Q: The target is Peptidase M20 domain-containing protein C757.05c from Schizosaccharomyces pombe.

Target sequence: GPLNFGYLSWGQHSILEQDSVQLISHQSLLPAGDNLISLHKSLVEIESLGGNEVNVSDFLKSYLESKGLTVELQRVSSNPTVRDNVYAYLGSQRNTKVVLTSHIDTVNPFLPYYIEGDKIHGRGSCDAKSSVAAQIFAMLELMSEGKVQEGDLSLLFVVGEEIDGIGMKTVANKLNADWEVAIFGEPTENKLGVGHKGNFRFDVYAHGKACHSGYPQEGFSAIEFLLRQCVKLMDTDLPKSKLLGPSTINIGTIEGGAAANILAAEAKAEVFIRVAEDIETIRDIAEDLFDTEHSEIKVIQYSPPQYLDYDIPGMDTVVLAYATDIPYLSDRKMKIYLFGPGSIREAHGPNEYVTFSQLFEGLNGYKRMVMYNLR

Starting minibinder: DKVEIEVTYNGYTYEYYFETPEKAIRFIKMLLRRIAKRGAKEVTITVTSEDPEELERLAEEIKEALEKLGYKSVEITVEGNKVTITAKE

Backbone model:
């Protein structure tokens, strides 16, 4: 059939946009064989929306074993579906100097694989199956060149990054493997990520005492209290980071009250702070303003900013606006890099793609980063 | 971005930037109270500013705040547009 041949057939088809299918299907059988592009195609064609990663995990186990690697599947959950992380290495030494790691889940919705010009389209083609494919081939090429041996390098592919982080959390708590260097794959346009801002998200619940608005001295307005405290927060000079820039505050929602002629007994705000530096002090500020006799805070998300290693000569750098799984491993004494093919602007969207050149440049970048850190 | 402040305590280093020295000193005084409350035995603060009078004023205010919080050994080192204040309990 034309569009869903998969790699095991002689046909290729595409389409996110039905009108473009014809061009790609006419061009398109990739040759049988085992190369970066055919691996990337296989990964993208396996649907792995968050929570439904088992088929890609099983594929990776079989593929990596066929390359002579020892592969462990780490069970993350069995209900409602089996979800396994994939950890692979040479021989029997589970601790390695360097680990290459990426996530194997994708955001919704699934988008079919197709090639248009120099672009490879599909859900996960950029984020993060481009990094998965490039990392695998970096290891395979270094092995074939005799440049890595047992104990040097491992591969770690995790579930759930886009939804709940449970894959990397399970690694942090239960995998029991040690590394000196971790190289995380995400779309950085093949530049070294220098860091990303943290996330402090919380709800504020304010409590008052309802009364007729003509007699306000008999009550306490939750709305008025919440508004005044939110203004104080917005007027607070939050710390800036030289590397990451300013912290930012967003009062995303605010609500409360029952009617215009009644002092509000209740009010709520949802607050999201992008943290550039010192999340603990920012939390203290928020608690001073909102954890009072008239209100309380419910913390929804509390993730400090992440600073990364970027010391590899000749590689360009970038500050990233998005968060990653890196914080789950940030307590370890190791170097942490962030690097991968493609642009976050194209990830998650309806026209996700990566280019051929970005994939090959990513492959070469991972080889360079591994060799730098094995010296 | 007019005043840079770097603070190290309990093995962690934080970098801060402020548009004015007034904002910087207000924040750092609050931060030092928090650090002292956490029981930090040693704090190192580095202040960078292109205005020497501003740098001197900030250094004196930080020293005074640290002494008020109970740090007994407060040393100041000046190097160009930087001042380093090291406080020990």
């Amino acid at each position: 059939g034309p569009l869903n041949f998969g790699y095991l057939s002689w046909g290729q088809h595409s389409i996110l946009e039905q009108d473009s299918v014809q061009l790609i299907s006419h061009q398109s059988l990739l040759p049988a064989g085992d190369n970066l592009i055919s691996l990337h195609k296989s990964l993208v064609e396996i649907e792995s929306l968050g929570g439904n990663e088992v088929n890609v995990s099983d594929f990776l186990k079989s593929y990596l074993e066929s390359k002579g690697l020892t592969v462990e599947l780490q069970r993350v959950s069995s209900n409602p579906t089996v979800r396994d992380n994939v950890y692979a290495y040479l021989g029997s030494q589970r601790n390695t100097k360097v680990v290459l790691t990426s996530h194997i889940d994708t955001v919704n919705p699934f988008l079919p694989y197709y090639i248009e010009g120099d672009k490879i389209h599909g859900r996960g083609s950029c984020d993060a199956k481009s990094s998965v494919a490039a990392q695998i081939f970096a290891m395979l090429e270094l092995m074939s060149e005799g440049k890595v041996q047992e104990g040097d390098l491992s591969l770690l592919f995790v579930v759930g990054e886009e939804i709940d982080g449970i894959g990397m959390k399970t690694v942090a708590n239960k995998l029991n493997a040690d590394w000196e260097v971790a190289i995380f794959g995400e779309p950085t346009e093949n530049k070294l990520g220098v860091g990303h801002k943290g996330n402090f998200r919380f709800d504020v619940y304010a409590h008052g005492k309802a009364c007729h608005s003509g007699y306000p001295q008999e009550g306490f307005s939750a709305i008025e209290f919440l508004l005044r405290q939110c203004v104080k927060l917005m007027d607070t000079d939050l710390p800036k980071s030289k590397l990451l820039g300013p912290s930012t505050i967003n009062i995303g929602t605010i609500e409360g009250g029952a009617a215009a002629n009644i002092l509000a007994a209740e009010a709520k705000a949802e607050v999201f702070i992008r943290v550039a530096e010192d999340i603990e002090t920012i939390r203290d500020i928020a608690e001073d303003l909102f954890d009072t006799e008239h209100s309380e805070i419910k913390v929804i998300q509390y993730s400090p900013p992440q600073y990364l290693d970027y010391d590899i000569p000749g590689m360009d750098t970038v500050v990233l606006a998005y968060a990653t799984d890196i914080p789950y491993l940030s307590d370890r004494k190791m170097k942490i890099y962030l690097f991968g093919p493609g642009s976050i602007r194209e990830a998650h969207g309806p026209n996700e793609y990566v280019t051929f050149s970005q994939l090959f440049e990513g492959l070469n970048g991972y080889k360079r980063m591994v060799m730098y850190n094995l010296r | 971005d007019k005043v840079e402040i770097e603070v190290t305590y309990n093995g962690y280093t934080y970098e801060y930037y402020f548009e004015t020295p007034e904002k910087a000193i207000r924040f750092i005084k609050m931060l030092l109270r928090r650090i002292a409350k956490r029981g930090a035995k040693e704090v190192t603060i580095t202040v960078t500013s292109e205005d020497p009078e501003e740098l001197e004023r900030l250094a004196e205010e930080i020293k005074e705040a640290l002494e008020k919080l109970g740090y007994k050994s407060v040393e100041i080192t000046v190097e160009g547009n930087k001042v380093t204040i090291t406080a020990k309990e």

A: All structures and binding effects here are predicted, not measured.

Q: How would you rate D1Q with Y17T as a modification to the binder?

A: Neutral, most likely. With these loop and strand 2 substitutions, the binder still finds no convincing placement on the target. The starting design remains the parent, on which the next step builds.

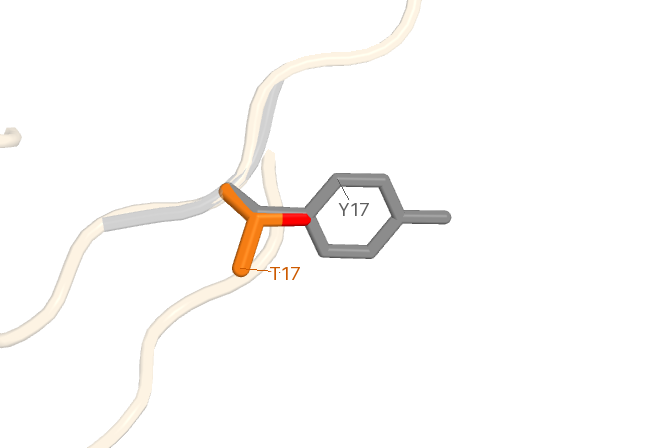
Y17T, with the old binder overlaid on the new pose (old side chain gray, new orange); target residues, blue in close-ups, are too distant to appear. Dashes in these pictures mark polar contacts in a single prediction; the description keeps to bonds found in a majority of the models.

Q: How do Y12R and K23W affect recognition of the target?

A: Predicted recognition is just as poor. Arginine in strand 2 and tryptophan in helix 1 produce no reliable docking, so neither is kept.

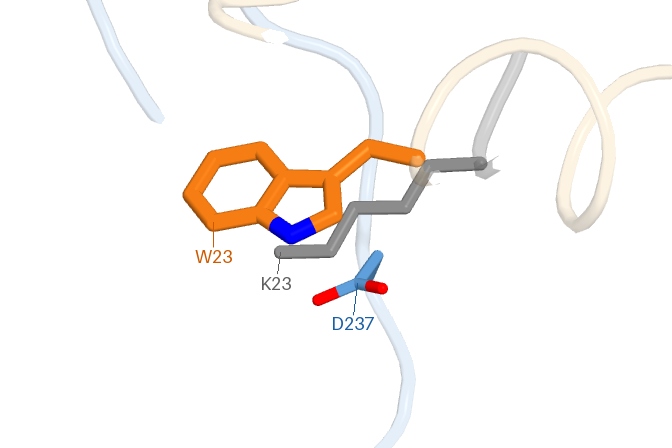
K23W beside target Asp237.

Q: Tell me if Y12R with Y17E compromises binding.

A: No, but modelled binding stays equally weak. Trading two strand 2 tyrosines for charged residues leaves the placement uncertain, and the parent stands.

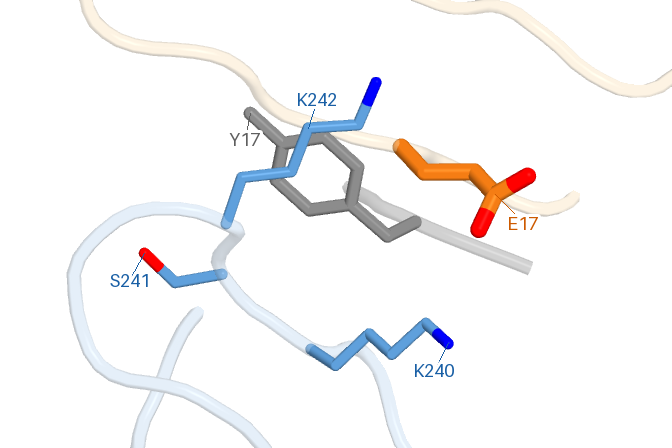
Y17E with target Lys240, Ser241 and Lys242.

Q: Should the Y12R, M30F variant bind worse than the parent?

A: No, it is predicted to bind about as poorly. An aromatic ring at position 30 in helix 1 brings no defined interface, and the pair is dropped.

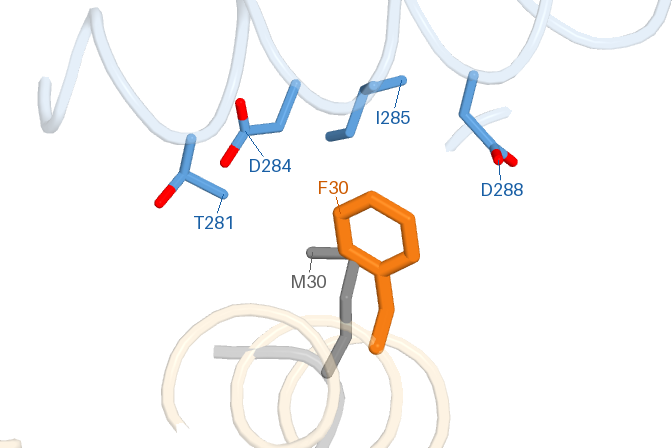
M30F with target Thr281, Asp284, Ile285 and Asp288.

Q: Would the binder bind better or worse after Y12R and K23H?

A: Better, by prediction, and this becomes the parent. Y12R gives no gain in its other pairings, which points to His23 or the combination. The docking remains too uncertain for contacts to explain why.

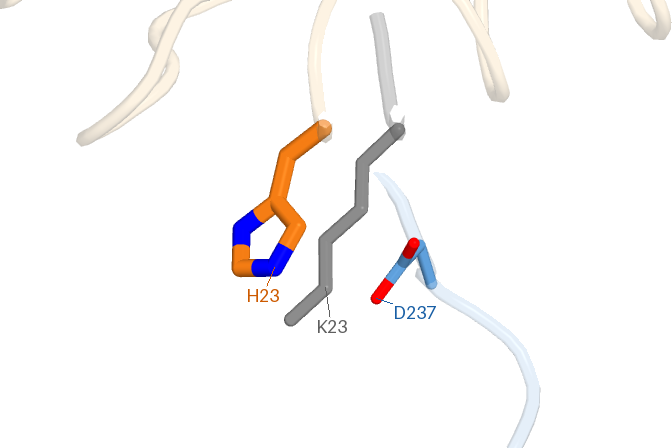
K23H beside target Asp237.

Q: Rate H23K, F27W and M30L together.

A: Strongly beneficial, most likely. A defined interface appears, involving all three helix 1 positions. The restored Lys23 rests against target Asp237, Leu30 meets target Ile285, and Trp27 lies across target Leu238, Pro239, Asp278, Thr281 and Ile285. Its broad indole ring plausibly bridges the target's loop and helix, though this step cannot separate the substitutions. All three carry forward.

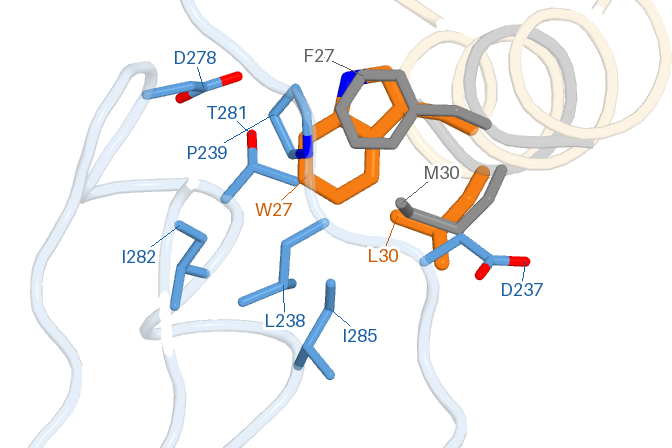
F27W and M30L with target residues including Leu238, Pro239, Thr281 and Ile285.

Q: What do A24S and W27F do to recognition?

A: Predicted recognition suffers badly, and the binder loses its settled placement. Its Ala24, in helix 1, has no consistent target contact, so shrinking the well-packed Trp27 is the likelier cause. The parent stays.

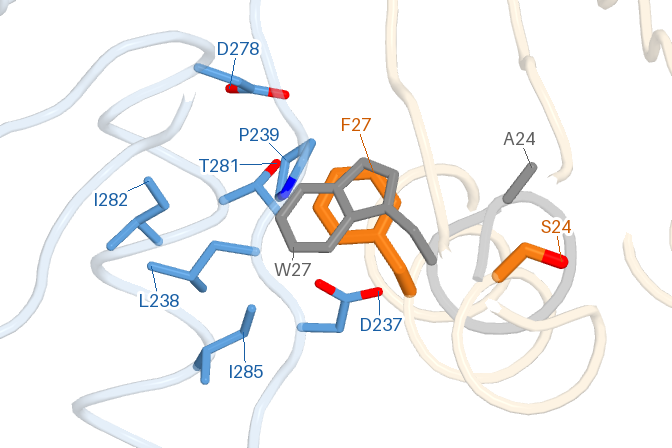
W27F and A24S with target residues including Asp237, Pro239 and Ile285.

Q: Do E19D, W27F and L30M compromise binding?

A: Yes, modelled binding is compromised, so they are dropped. In a binder loop, Asp19 preserves the salt bridge to target Lys240, while Met30 touches target Thr281 as well as Ile285. Phe27 keeps target Pro239 and Thr281 but loses Leu238, Asp278 and Ile285, suggesting that the smaller ring covers too little of this patch.

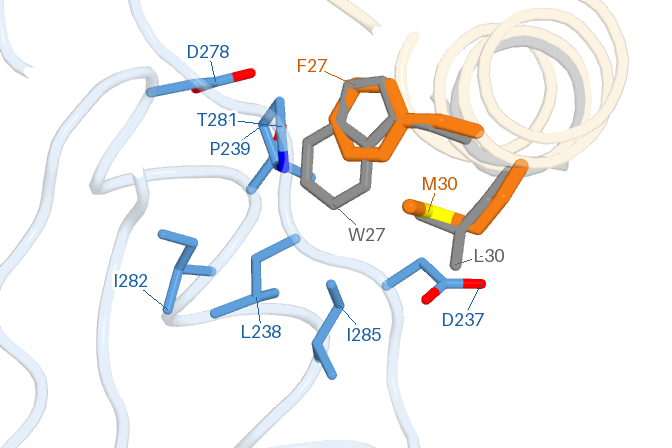
W27F and L30M with target residues including Pro239, Thr281 and Ile285.

Q: Should the W27F, L30M, R34M variant bind worse than the parent?

A: Yes, far worse in the prediction, with no dependable docking. In the parent, Arg34 of helix 1 lies against target Asp284 and Ile285 and forms a salt bridge with Asp288. Removing that charge may compound the loss of Trp27. None is kept.

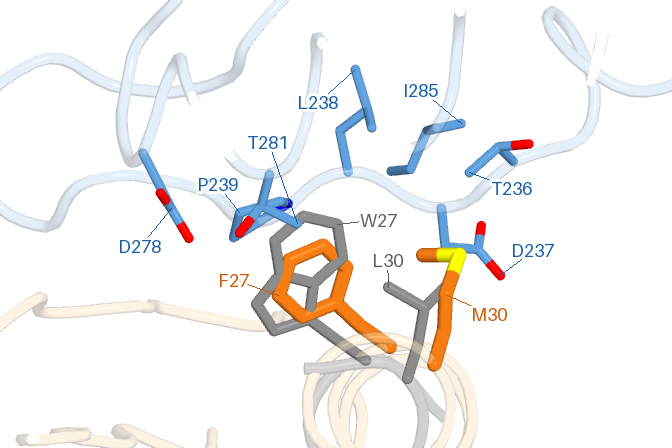
W27F and L30M with target residues including Leu238, Pro239 and Ile285.

Q: Is binding better or worse after Y16W, W27F and L30M?

A: Much worse, as computed, and the parent stands. Its Tyr16, in strand 2, contacts target Pro239, Glu277 and Asp278, hydrogen-bonding to the last. The variant has no trustworthy placement. Losing the tyrosine hydroxyl may contribute, but Trp27 disappears at the same time.

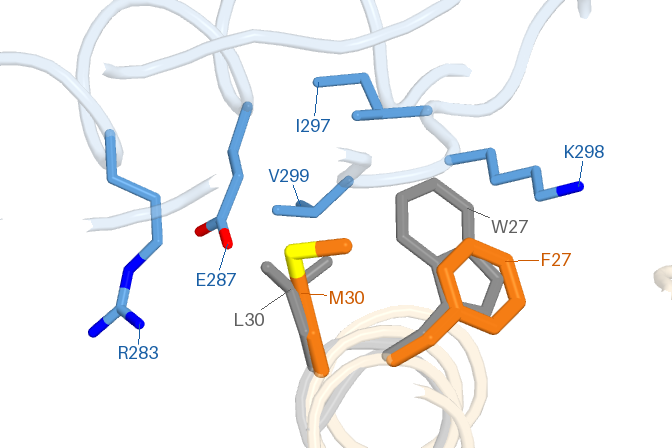
W27F and L30M, with the old binder overlaid on the new pose, near target residues including Arg283, Glu287 and Ile297.

Q: Rate W27L with L30M.

A: Very harmful, most likely, so both are discarded. The defined interface vanishes. Leucine is hydrophobic but much smaller than tryptophan, which again suggests that position 27 needs breadth, although Met30 may share the blame.

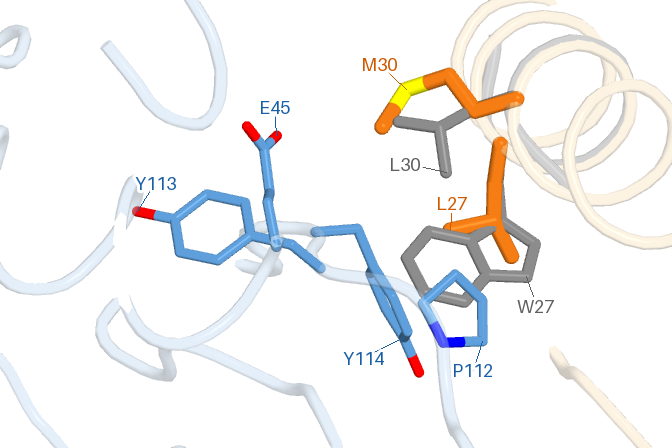
W27L and L30M, with the old binder overlaid on the new pose, near target Glu45, Pro112, Tyr113 and Tyr114.

Q: Help me understand how A24S, R26Y, L30I and T84I affect recognition.

A: Predicted recognition improves greatly, and all four enter the parent. In helix 1, Arg26 had a salt bridge to target Asp237; Tyr26 instead lies against target Thr236, Ile285 and Leu289 and hydrogen-bonds to Asp288. Ile30 retains the contact with target Ile285 and adds Asp284 and Asp288. Ser24 only grazes target Asp237, and position 84, in strand 5, has no consistent contact before or after.

The binder also shifts. Its Tyr17 gains a hydrogen bond to target Lys242, and its Phe18 meets target Asp237 and Leu238. It gives up salt bridges from Glu4 to target Lys242 and from Arg12 to target Glu280, plus Tyr14's contact with target Asp278. Tyr26 seems well suited to a hydrophobic patch with an acidic rim, but no substitution can be credited alone.

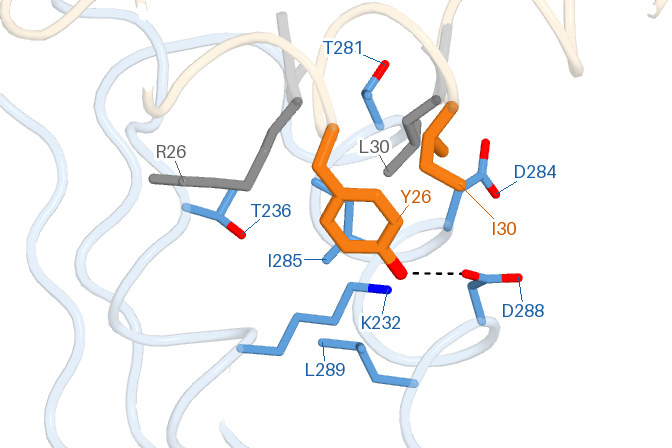
R26Y and L30I, with the old binder overlaid on the new pose, among target residues including Thr236, Ile285, Asp288 and Leu289.

Q: Tell me if K2E compromises binding.

A: No, predicted binding is intact but no better, so the parent stays. Lys2, in a binder loop, sits near the like charge of target Lys240, whereas Glu2 just brushes that residue. The repulsion is presumably too peripheral to matter.

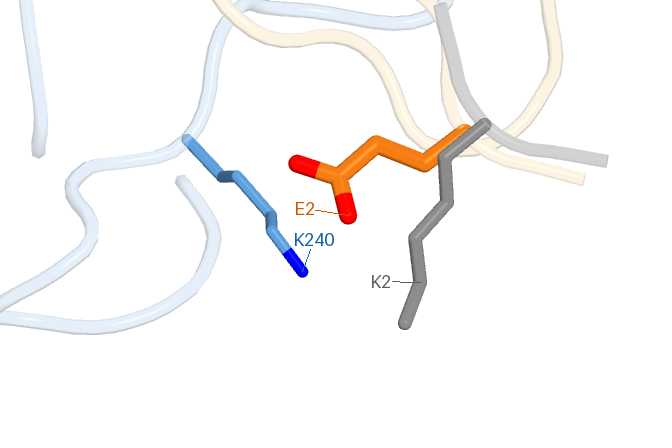
K2E beside target Lys240.

Q: Should the E15T, K37R variant bind worse than the parent?

A: No, about the same is expected, and it is not adopted. In strand 2, Thr15 loses a glancing contact with target Glu277, while neither residue at position 37 in helix 1 steadily engages the target. Target Lys242 swaps its hydrogen bond with binder Tyr17 for a salt bridge with binder Asp1, perhaps an even trade.

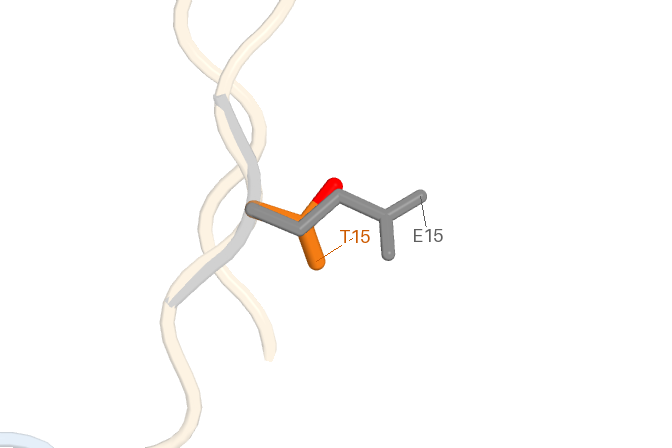
E15T, with no target residue near enough to draw.

Q: Would the binder bind better or worse after E19Q?

A: Worse, according to the prediction, so Glu19 stays. Gln19 keeps the backbone hydrogen bond to target Asp237 but loses both the packing and the salt bridge with target Lys240. Binder Lys23 also loses its packing against target Asp237, as does Tyr26 against target Ile285. Since glutamine is similar in size, the missing charge is the probable cause.

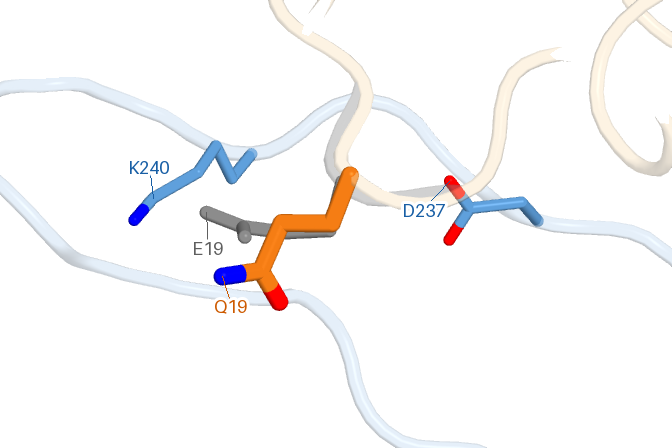
E19Q with target Asp237 and Lys240.

Q: Which design comes out best overall?

A: The one carrying Y12R, A24S, R26Y, F27W, M30I and T84I relative to the start. It has a confidently modelled interface and far better predicted binding.

Its sequence: DKVEIEVTYNGRTYEYYFETPEKSIYWIKILLRRIAKRGAKEVTITVTSEDPEELERLAEEIKEALEKLGYKSVEITVEGNKVIITAKE

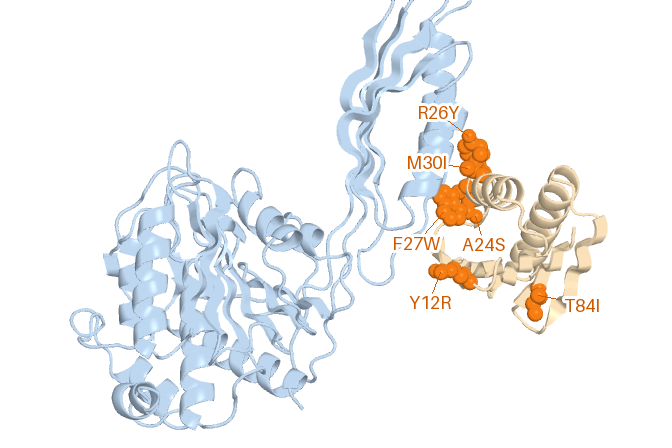
The final complex, with the target pale blue, the binder pale orange and side chains that differ from the start as orange spheres.

Q: What does this target want from a binder?

A: The predictions favor a helix that covers the patch around target Pro239, Ile285 and Leu289, using a broad tryptophan at 27, a hydrogen-bonding tyrosine at 26 and a branched hydrophobic residue such as isoleucine at 30. Binder Tyr16 and Phe18 extend the packing around target Pro239, and Tyr17 pairs its backbone with target Lys240.

Around that core, they favor complementary charges: an acid at binder position 19 for target Lys240, and arginines at 33, 34 and 38 for target Asp288, Asp284 and Glu280, though no step isolates those arginines. They argue against shrinking Trp27 or neutralising Glu19, and show little to gain from the substitutions tried at peripheral positions 2, 15 and 37.